The target is a curlin from Kluyvera, a member of the protein family that builds bacterial curli fibres. The site lies near its C-terminus, where a 63-residue minibinder pairs backbone to backbone with two target strands and reaches the neighbouring loops. Every structure and change in binding described here comes from computation, not from experiment.

Target sequence: MADLTPDFNRRLNQGEIMKRCYLLIAILGYSCLASAGSDLAGSEFSVLDRLSRGYDMTAITGQQGNNNIAAINQSGGHSVAAISQNGEHNSALLNQNGFNNRAALAQYGRGNNASVNQSGTNNTVYLVQVGIANDADITQTGFDNTAVVIDKGRNNLTQINQTGTNRNAGVVQNSAGMAIRITQN

Starting binder: MKKSKAEVEIWDRDDDKPLLKYELEALTTGDEIQNVFVEQSEDGEPMVIINIGNVTLKVRGKL

Folding the sequences together gives this model.
């Protein structure tokens, strides 16, 4: 995402109309602007990206607080990634390879760590961590796999490994110091 | 062709010892173990829900 301080908010974009639409969204209090800490600090404004590339890839990050780290790597097409971090020392790494993969990650608190890897087509991840030092590792390989993780605890580990087609997994944790692993083949 | 498999493990993170483990394998290559859900709360027993075709298995364990 080529879009914010120093390389986003003041960037010159192609197309005068797209620049004006973008500025209007920012002025109206669009609060999901990425802060420091994302090396991919948002690809171009998504409207312009769709018009210029011939296929859609969307990566959005939002960070509030200190020492949060987010990285999104995408290859293929039509995939959507969103990372929201609020707090301190939260870390998220998201890799998407293939087509139509979707991931939304939200971390609230301190020291939460997430790693998501999607390979294939139409795989979906929703991940929410609220708390302290919770870890999650999700790997999907194949078609139409879905993983949902909600962890509102402390020092928990969730691991999901899905291979195949139409595998669905969900984990809800409110515990402390517990680990859950789901493997589907 | 391979038979569908599902595994759920729950353990104390500091002990690295399993507290609850389920291993399932479909009886035929045409059957799929599609849905696996685990809920664990601070006060409650873990609930593991597994769907095999149109059959739902619910297991509640004590940690």
């Amino acid at each position: 995402m080529a879009d914010l301080t120093p390389d986003f908010n003041r960037r010159l974009n192609q197309g005068e109309i797209m620049k004006r639409c973008y500025l209007l969204i920012a002025i109206l209090g669009y609060s999901c602007l990425a802060s420091a800490g994302s090396d991919l600090a948002g690809s171009e404004f998504s409207v312009l990206d769709r018009l210029s590339r011939g296929y859609d890839m969307t990566a959005i990050t939002g960070q509030q607080g200190n020492n949060n780290i987010a990285a999104i790597n995408q290859s293929g097409g039509h995939s959507v990634a969103a990372i929201s971090q609020n707090g301190e020392h939260n870390s998220a790494l998201l890799n998407q390879n293939g087509f139509n993969n979707r991931a939304a990650l939200a971390q609230y608190g301190r020291g939460n760590n997430a790693s998501v890897n999607q390979s294939g087509t139409n795989n979906t991840v929703y991940l929410v961590q609220v708390g302290i030092a919770n870890d999650a590792d999700i790997t999907q390989t194949g078609f139409d796999n879905t993983a949902v993780v909600i962890d509102k605890g402390r020092n928990n580990l969730t691991q999901i490994n899905q291979t195949g087609t139409n595998r669905n997994a969900g984990v809800v944790q409110n515990s402390a110091g517990m680990a859950i692993r789901i493997t589907q083949n | 062709m391979k038979k569908s498999k599902a595994e759920v493990e729950i353990w104390d993170r500091d002990d690295d010892k399993p507290l609850l483990k389920y291993e399932l394998e479909a009886l035929t290559t045409g059957d799929e173990i599609q849905n696996v859900f685990v809920e664990q709360s601070e006060d409650g027993e873990p609930m593991v829900i597994i769907n095999i075709g149109n059959v739902t298995l619910k297991v509640r364990g004590k940690l």

Replacements are always in the binder, and residues numbered above 63 always belong to the target. Each design is made from, and compared with, the best so far, called the incumbent.

The first design is Ile10→Phe + Val36→Asn. Ile10 rests against Ile180, while Val36 pairs its backbone with Asn168 and Gly170 and packs against Ile182 and Gln184. The combination is predicted to impair binding, and the binder cannot be placed reliably. A polar asparagine may suit that partly hydrophobic spot poorly, but the bulkier phenylalanine could also be responsible.

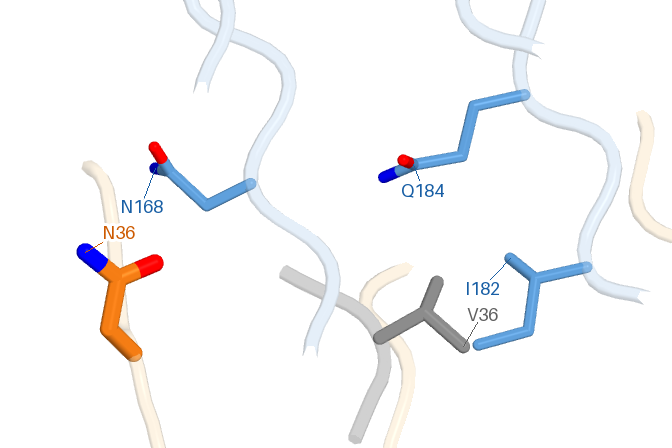
Val36→Asn laid onto the earlier pose near Asn168, Ile182 and Gln184, with the old side chain gray, the new one orange and target residues blue. Here and below, any dashes link polar atoms that lie close in one sampled model; only those that persist from model to model count as bonds in the text.

Glu42→Pro changes a loop residue that only grazes Asn174. Predicted binding stays about level. The proline makes no lasting contact, and there was probably little to lose.

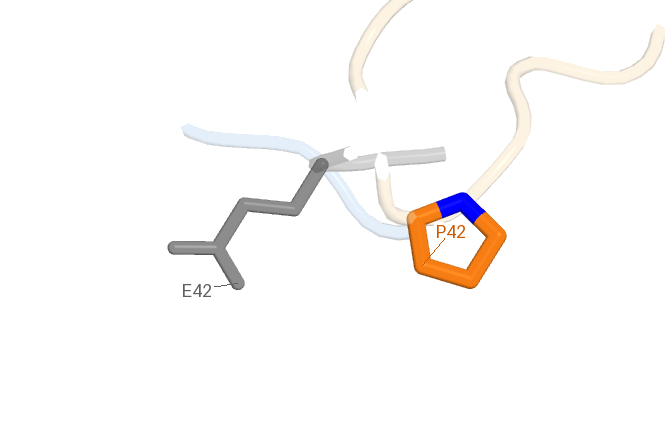
Glu42→Pro, with the old binder laid onto the new pose and no target residue near enough to draw.

Trp11 pairs its backbone with Ala179 and lies against Leu157, Ala179 and Arg181. Trp11→Leu is predicted to leave binding much the same. Leucine gives up Leu157 but keeps the other contacts, suggesting that the large ring is dispensable.

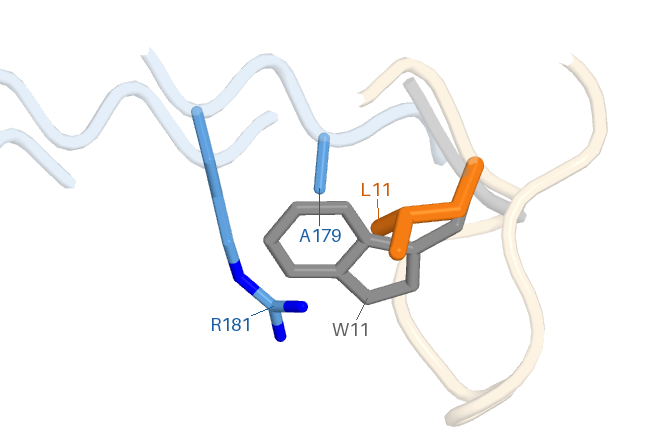
Trp11→Leu beside Ala179 and Arg181, with the old binder laid onto the new pose.

Phe37→Asn replaces a ring that covers Gly170. No real change in binding is predicted. Asparagine hydrogen-bonds to that glycine's backbone instead, so either packing or a polar contact seems acceptable here.

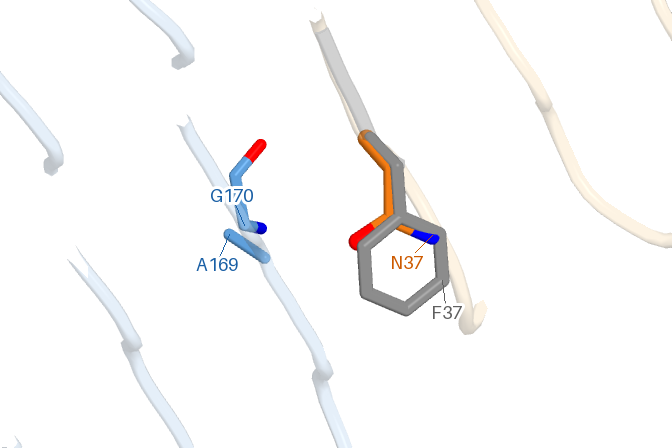
Phe37→Asn beside Ala169 and Gly170.

Leu19→Ala + Val36→Tyr alters a residue that brushes Met178 and, again, the valine against Ile182 and Gln184. This design is predicted to impair binding, and no dependable pose emerges. Tyrosine may be too large for the space. Both designs that replace Val36 lose their pose, which casts suspicion on that position, although neither changes it alone.

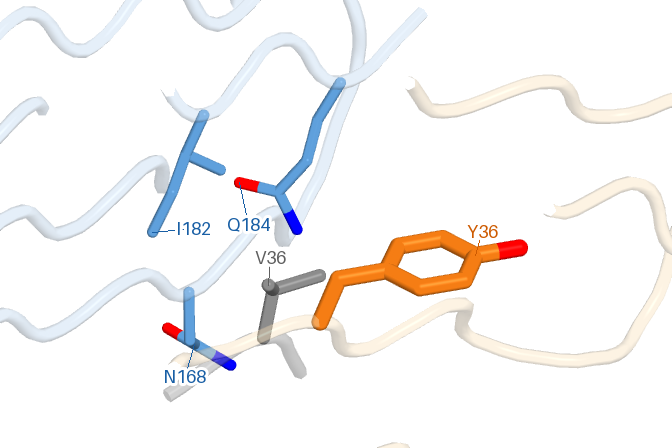
Val36→Tyr laid onto the earlier pose near Asn168, Ile182 and Gln184.

In Asp14→Tyr, the original loop residue has only a glancing contact with Asn155. Binding is predicted to hold steady. Tyrosine settles against Gly177 while the binder's Arg13 loses a hydrogen bond to Asn155, perhaps an even trade.

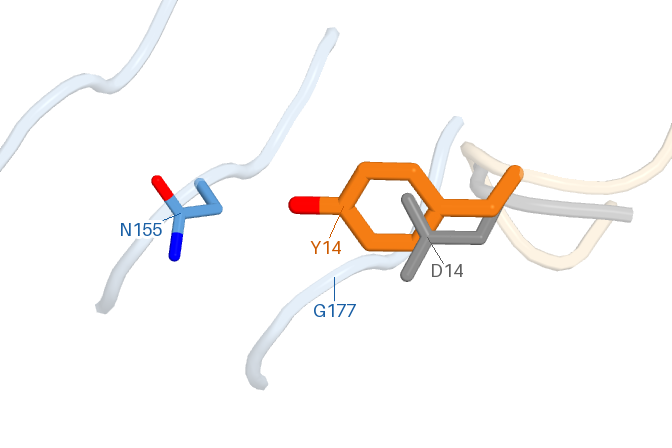
Asp14→Tyr near Asn155 and Gly177.

Glu7 meets Thr183 through backbone hydrogen bonds. Glu7→Met makes little difference to predicted binding. Methionine keeps the pairing and adds packing on Thr183, so the backbone probably matters more than the side chain here.

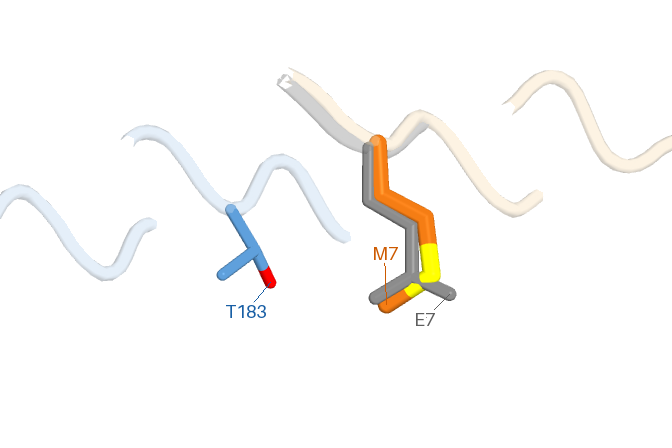
Glu7→Met beside Thr183, with the old binder laid onto the new pose.

Glu7→Ile + Gln40→Ile revisits that position and also changes a glutamine whose backbone pairs with Val172 and Asn174. The pair is predicted to improve binding and becomes the incumbent. Ile7 simply retains its backbone bonds, whereas Ile40 keeps its own and adds packing against Met178 and Ile180. Covering those hydrophobic side chains is a plausible explanation, but isoleucine also favours strand geometry at either position, and neither replacement is tested alone.

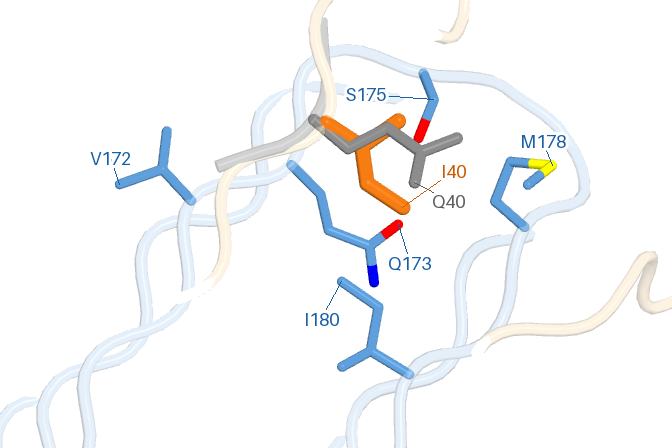
Gln40→Ile among Val172, Gln173, Ser175, Met178 and Ile180, with the old binder laid onto the new pose.

Next comes Met47→Ala + Leu57→Ile. Met47 has no persistent target contact, and Leu57 just reaches the target's Leu4. Predicted binding is essentially unchanged. Neither new residue holds a contact, consistent with both lying outside the main interface.

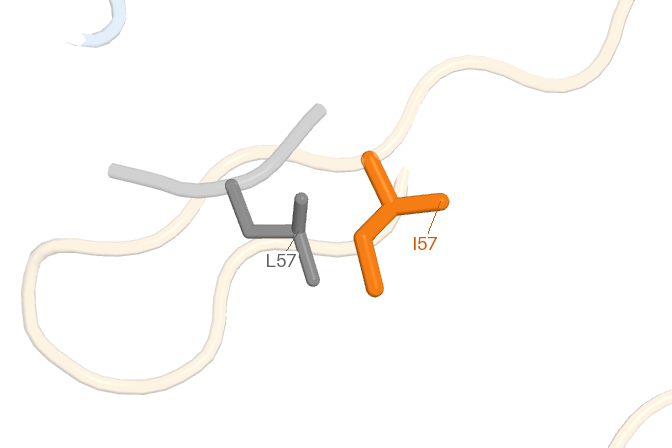
Leu57→Ile, with the old binder laid onto the new pose and no target residue within drawing range.

Arg13→Lys changes a heavily connected residue. The arginine forms a salt bridge with Asp135, hydrogen-bonds to the side chain of Asn155 and the backbones of Asn155 and Asn156, pairs with Gly177, and packs against several residues, including Leu157. The replacement is predicted to impair binding. Lysine packs extensively and still bonds to the Asn155 side chain and Gly177, but loses the salt bridge and the bonds to both asparagine backbones. Positive charge alone appears insufficient, probably because arginine's broad guanidinium group can reach several acceptors at once.

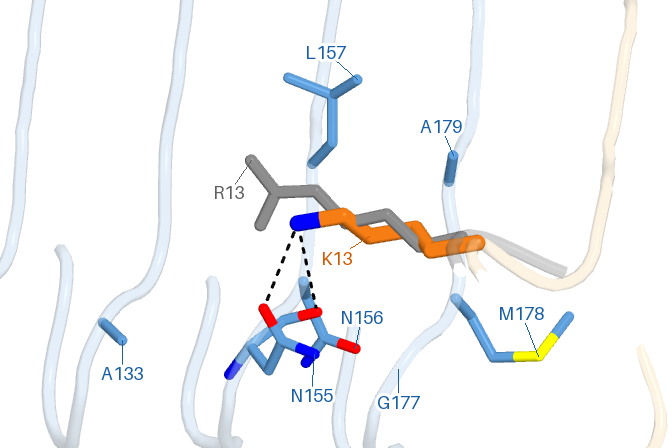
Arg13→Lys among Ala133, Asn155, Asn156, Leu157, Gly177, Met178 and Ala179.

Ile33→Pro falls in the loop just before the binder's third strand, where isoleucine lightly touches Arg167 and Gln184. It is predicted to improve binding greatly and is carried forward in the new incumbent. Proline itself only skims Asn166 and Asn168, but the pose shifts. The backbone of Asp31 now hydrogen-bonds to Asn166, and Arg13 gains packing on Met178 and Ala179, while a few contacts disappear, including the salt bridge from Glu32 to Arg167. Proline restricts backbone rotation, so it may hold the loop in a shape that seats the strand better.

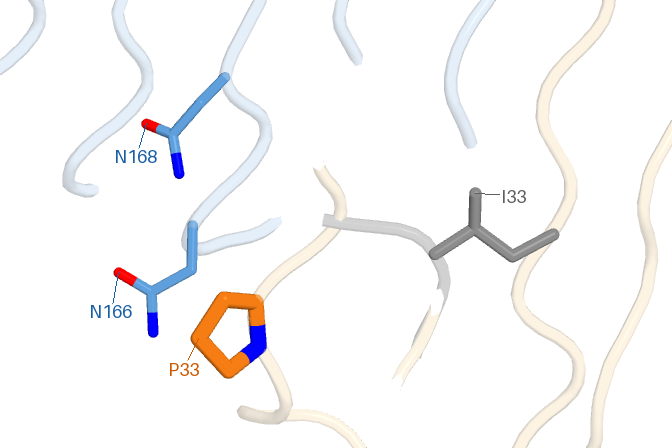
Ile33→Pro near Asn166 and Asn168, with the old binder laid onto the new pose.

Ala6→Leu + Arg13→His changes an alanine at the fringe of Thr183 and Gln184, along with the arginine that bridges to Asp135. Together they are predicted to impair binding severely. Leu6 packs on Gln184, but the shorter histidine loses Asp135, Asn156 and much of the arginine's packing. The salt bridge from Glu9 to Arg181 also goes. Losing the arginine is a likely cause, though Leu6 may contribute.

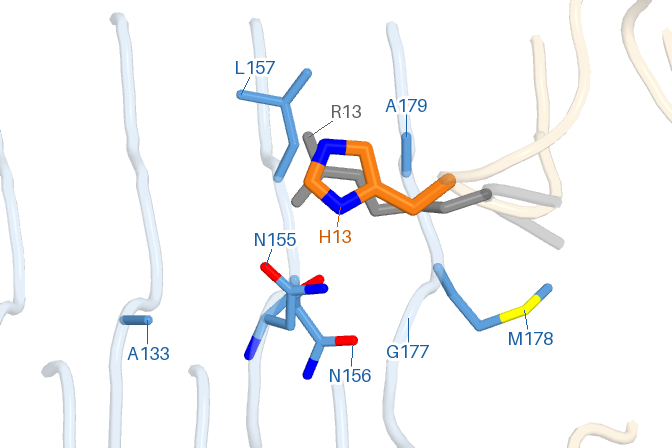
Arg13→His with Ala133, Asn155, Asn156, Leu157, Gly177, Met178 and Ala179.

In Lys5→Arg + Trp11→Phe, the lysine pairs its backbone with Asn185, and the tryptophan pairs with Ala179 and packs on Ala179 and Arg181. The predicted effect on binding is negligible. Both new residues preserve those contacts, again suggesting that position 11 accepts a range of hydrophobic side chains.

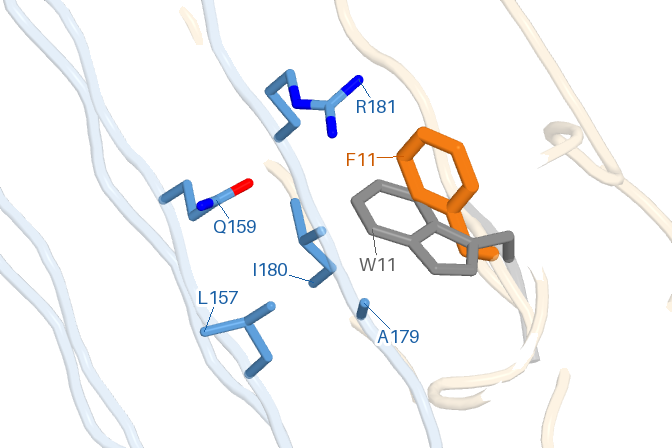
Trp11→Phe near Leu157, Gln159, Ala179, Ile180 and Arg181.

Arg13→His + Gly30→Pro replaces the arginine at Asp135 together with a glycine that makes faint contact with Thr165 and Arg167. This is predicted to impair binding. Pro30 remains just as peripheral, while histidine bonds to Asn155 and Gly177 but misses Asp135 and Asn156. Every replacement of Arg13 loses that salt bridge and fares worse, supporting its importance, although only lysine isolates the position.

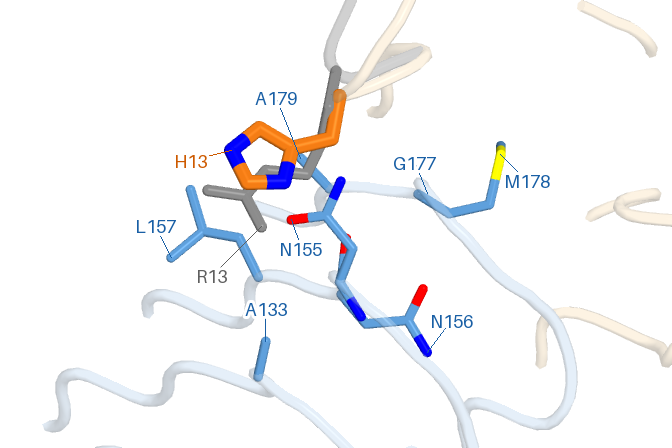
Arg13→His shown against Ala133, Asn155, Asn156, Leu157, Gly177, Met178 and Ala179.

Ala6→Lys + Glu9→Lys changes the alanine beside Thr183 and Gln184, and a glutamate that meets Arg181 through backbone pairing, packing and a salt bridge. The design is predicted to impair binding sharply. Lys9 keeps the pairing but puts a positive charge beside Arg181. Lys6 contacts Gln184 and Asn185 but sits near Arg167, and the binder's Gln34 loses contacts with Gln184 and Asn185. Charge repulsion is a likely reason, though the two lysines' shares cannot be separated.

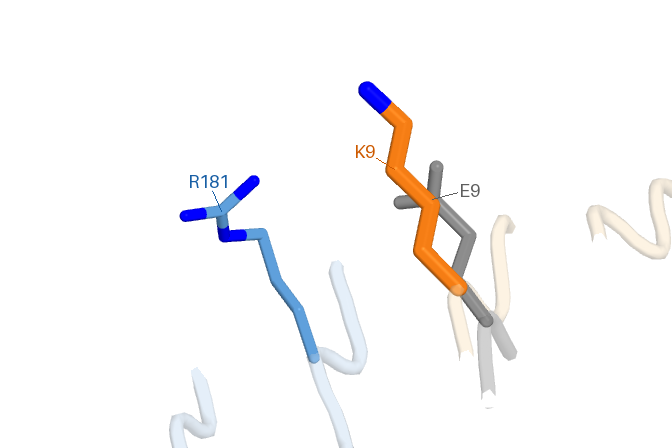
Glu9→Lys beside Arg181.

The best design overall carries Glu7→Ile + Ile33→Pro + Gln40→Ile. It is predicted to bind far better than the starting binder, with a confidently modelled interface.

Final binder: MKKSKAIVEIWDRDDDKPLLKYELEALTTGDEPQNVFVEISEDGEPMVIINIGNVTLKVRGKL

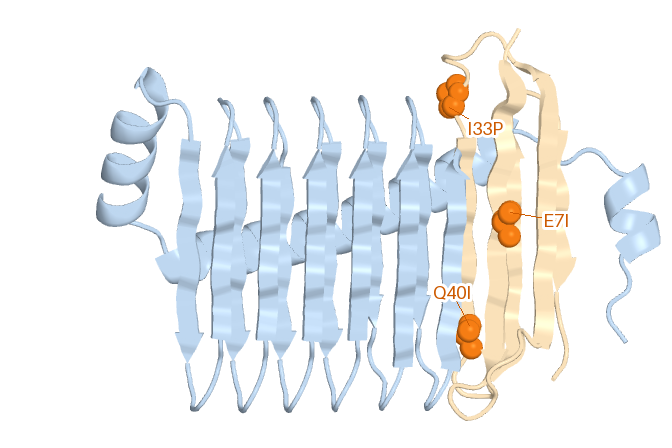
The final complex, with the target pale blue, the binder pale orange and side chains that differ from the start as orange spheres.

For this target, the predictions favor a binder that pairs along both strands: positions 5, 7, 9 and 11 along the target's Asn185 to Ala179, and positions 34, 36, 38 and 40 along its Asn166 to Asn174. They favor arginine at 13 to engage Asp135 and the nearby asparagines, and proline at 33 leading into the strand. Compact hydrophobic residues at 36, 38 and 40 cover Ile182, Ile180 and Met178, and glutamate at 9 complements Arg181, though none of these is tested alone. Positions 7, 11, 14, 37 and 42 appear more forgiving. The changes to avoid are lysine or histidine at 13 and, on the evidence of paired replacements, polar or bulky residues at 36, larger side chains at 6, and positive charges facing Arg167 and Arg181.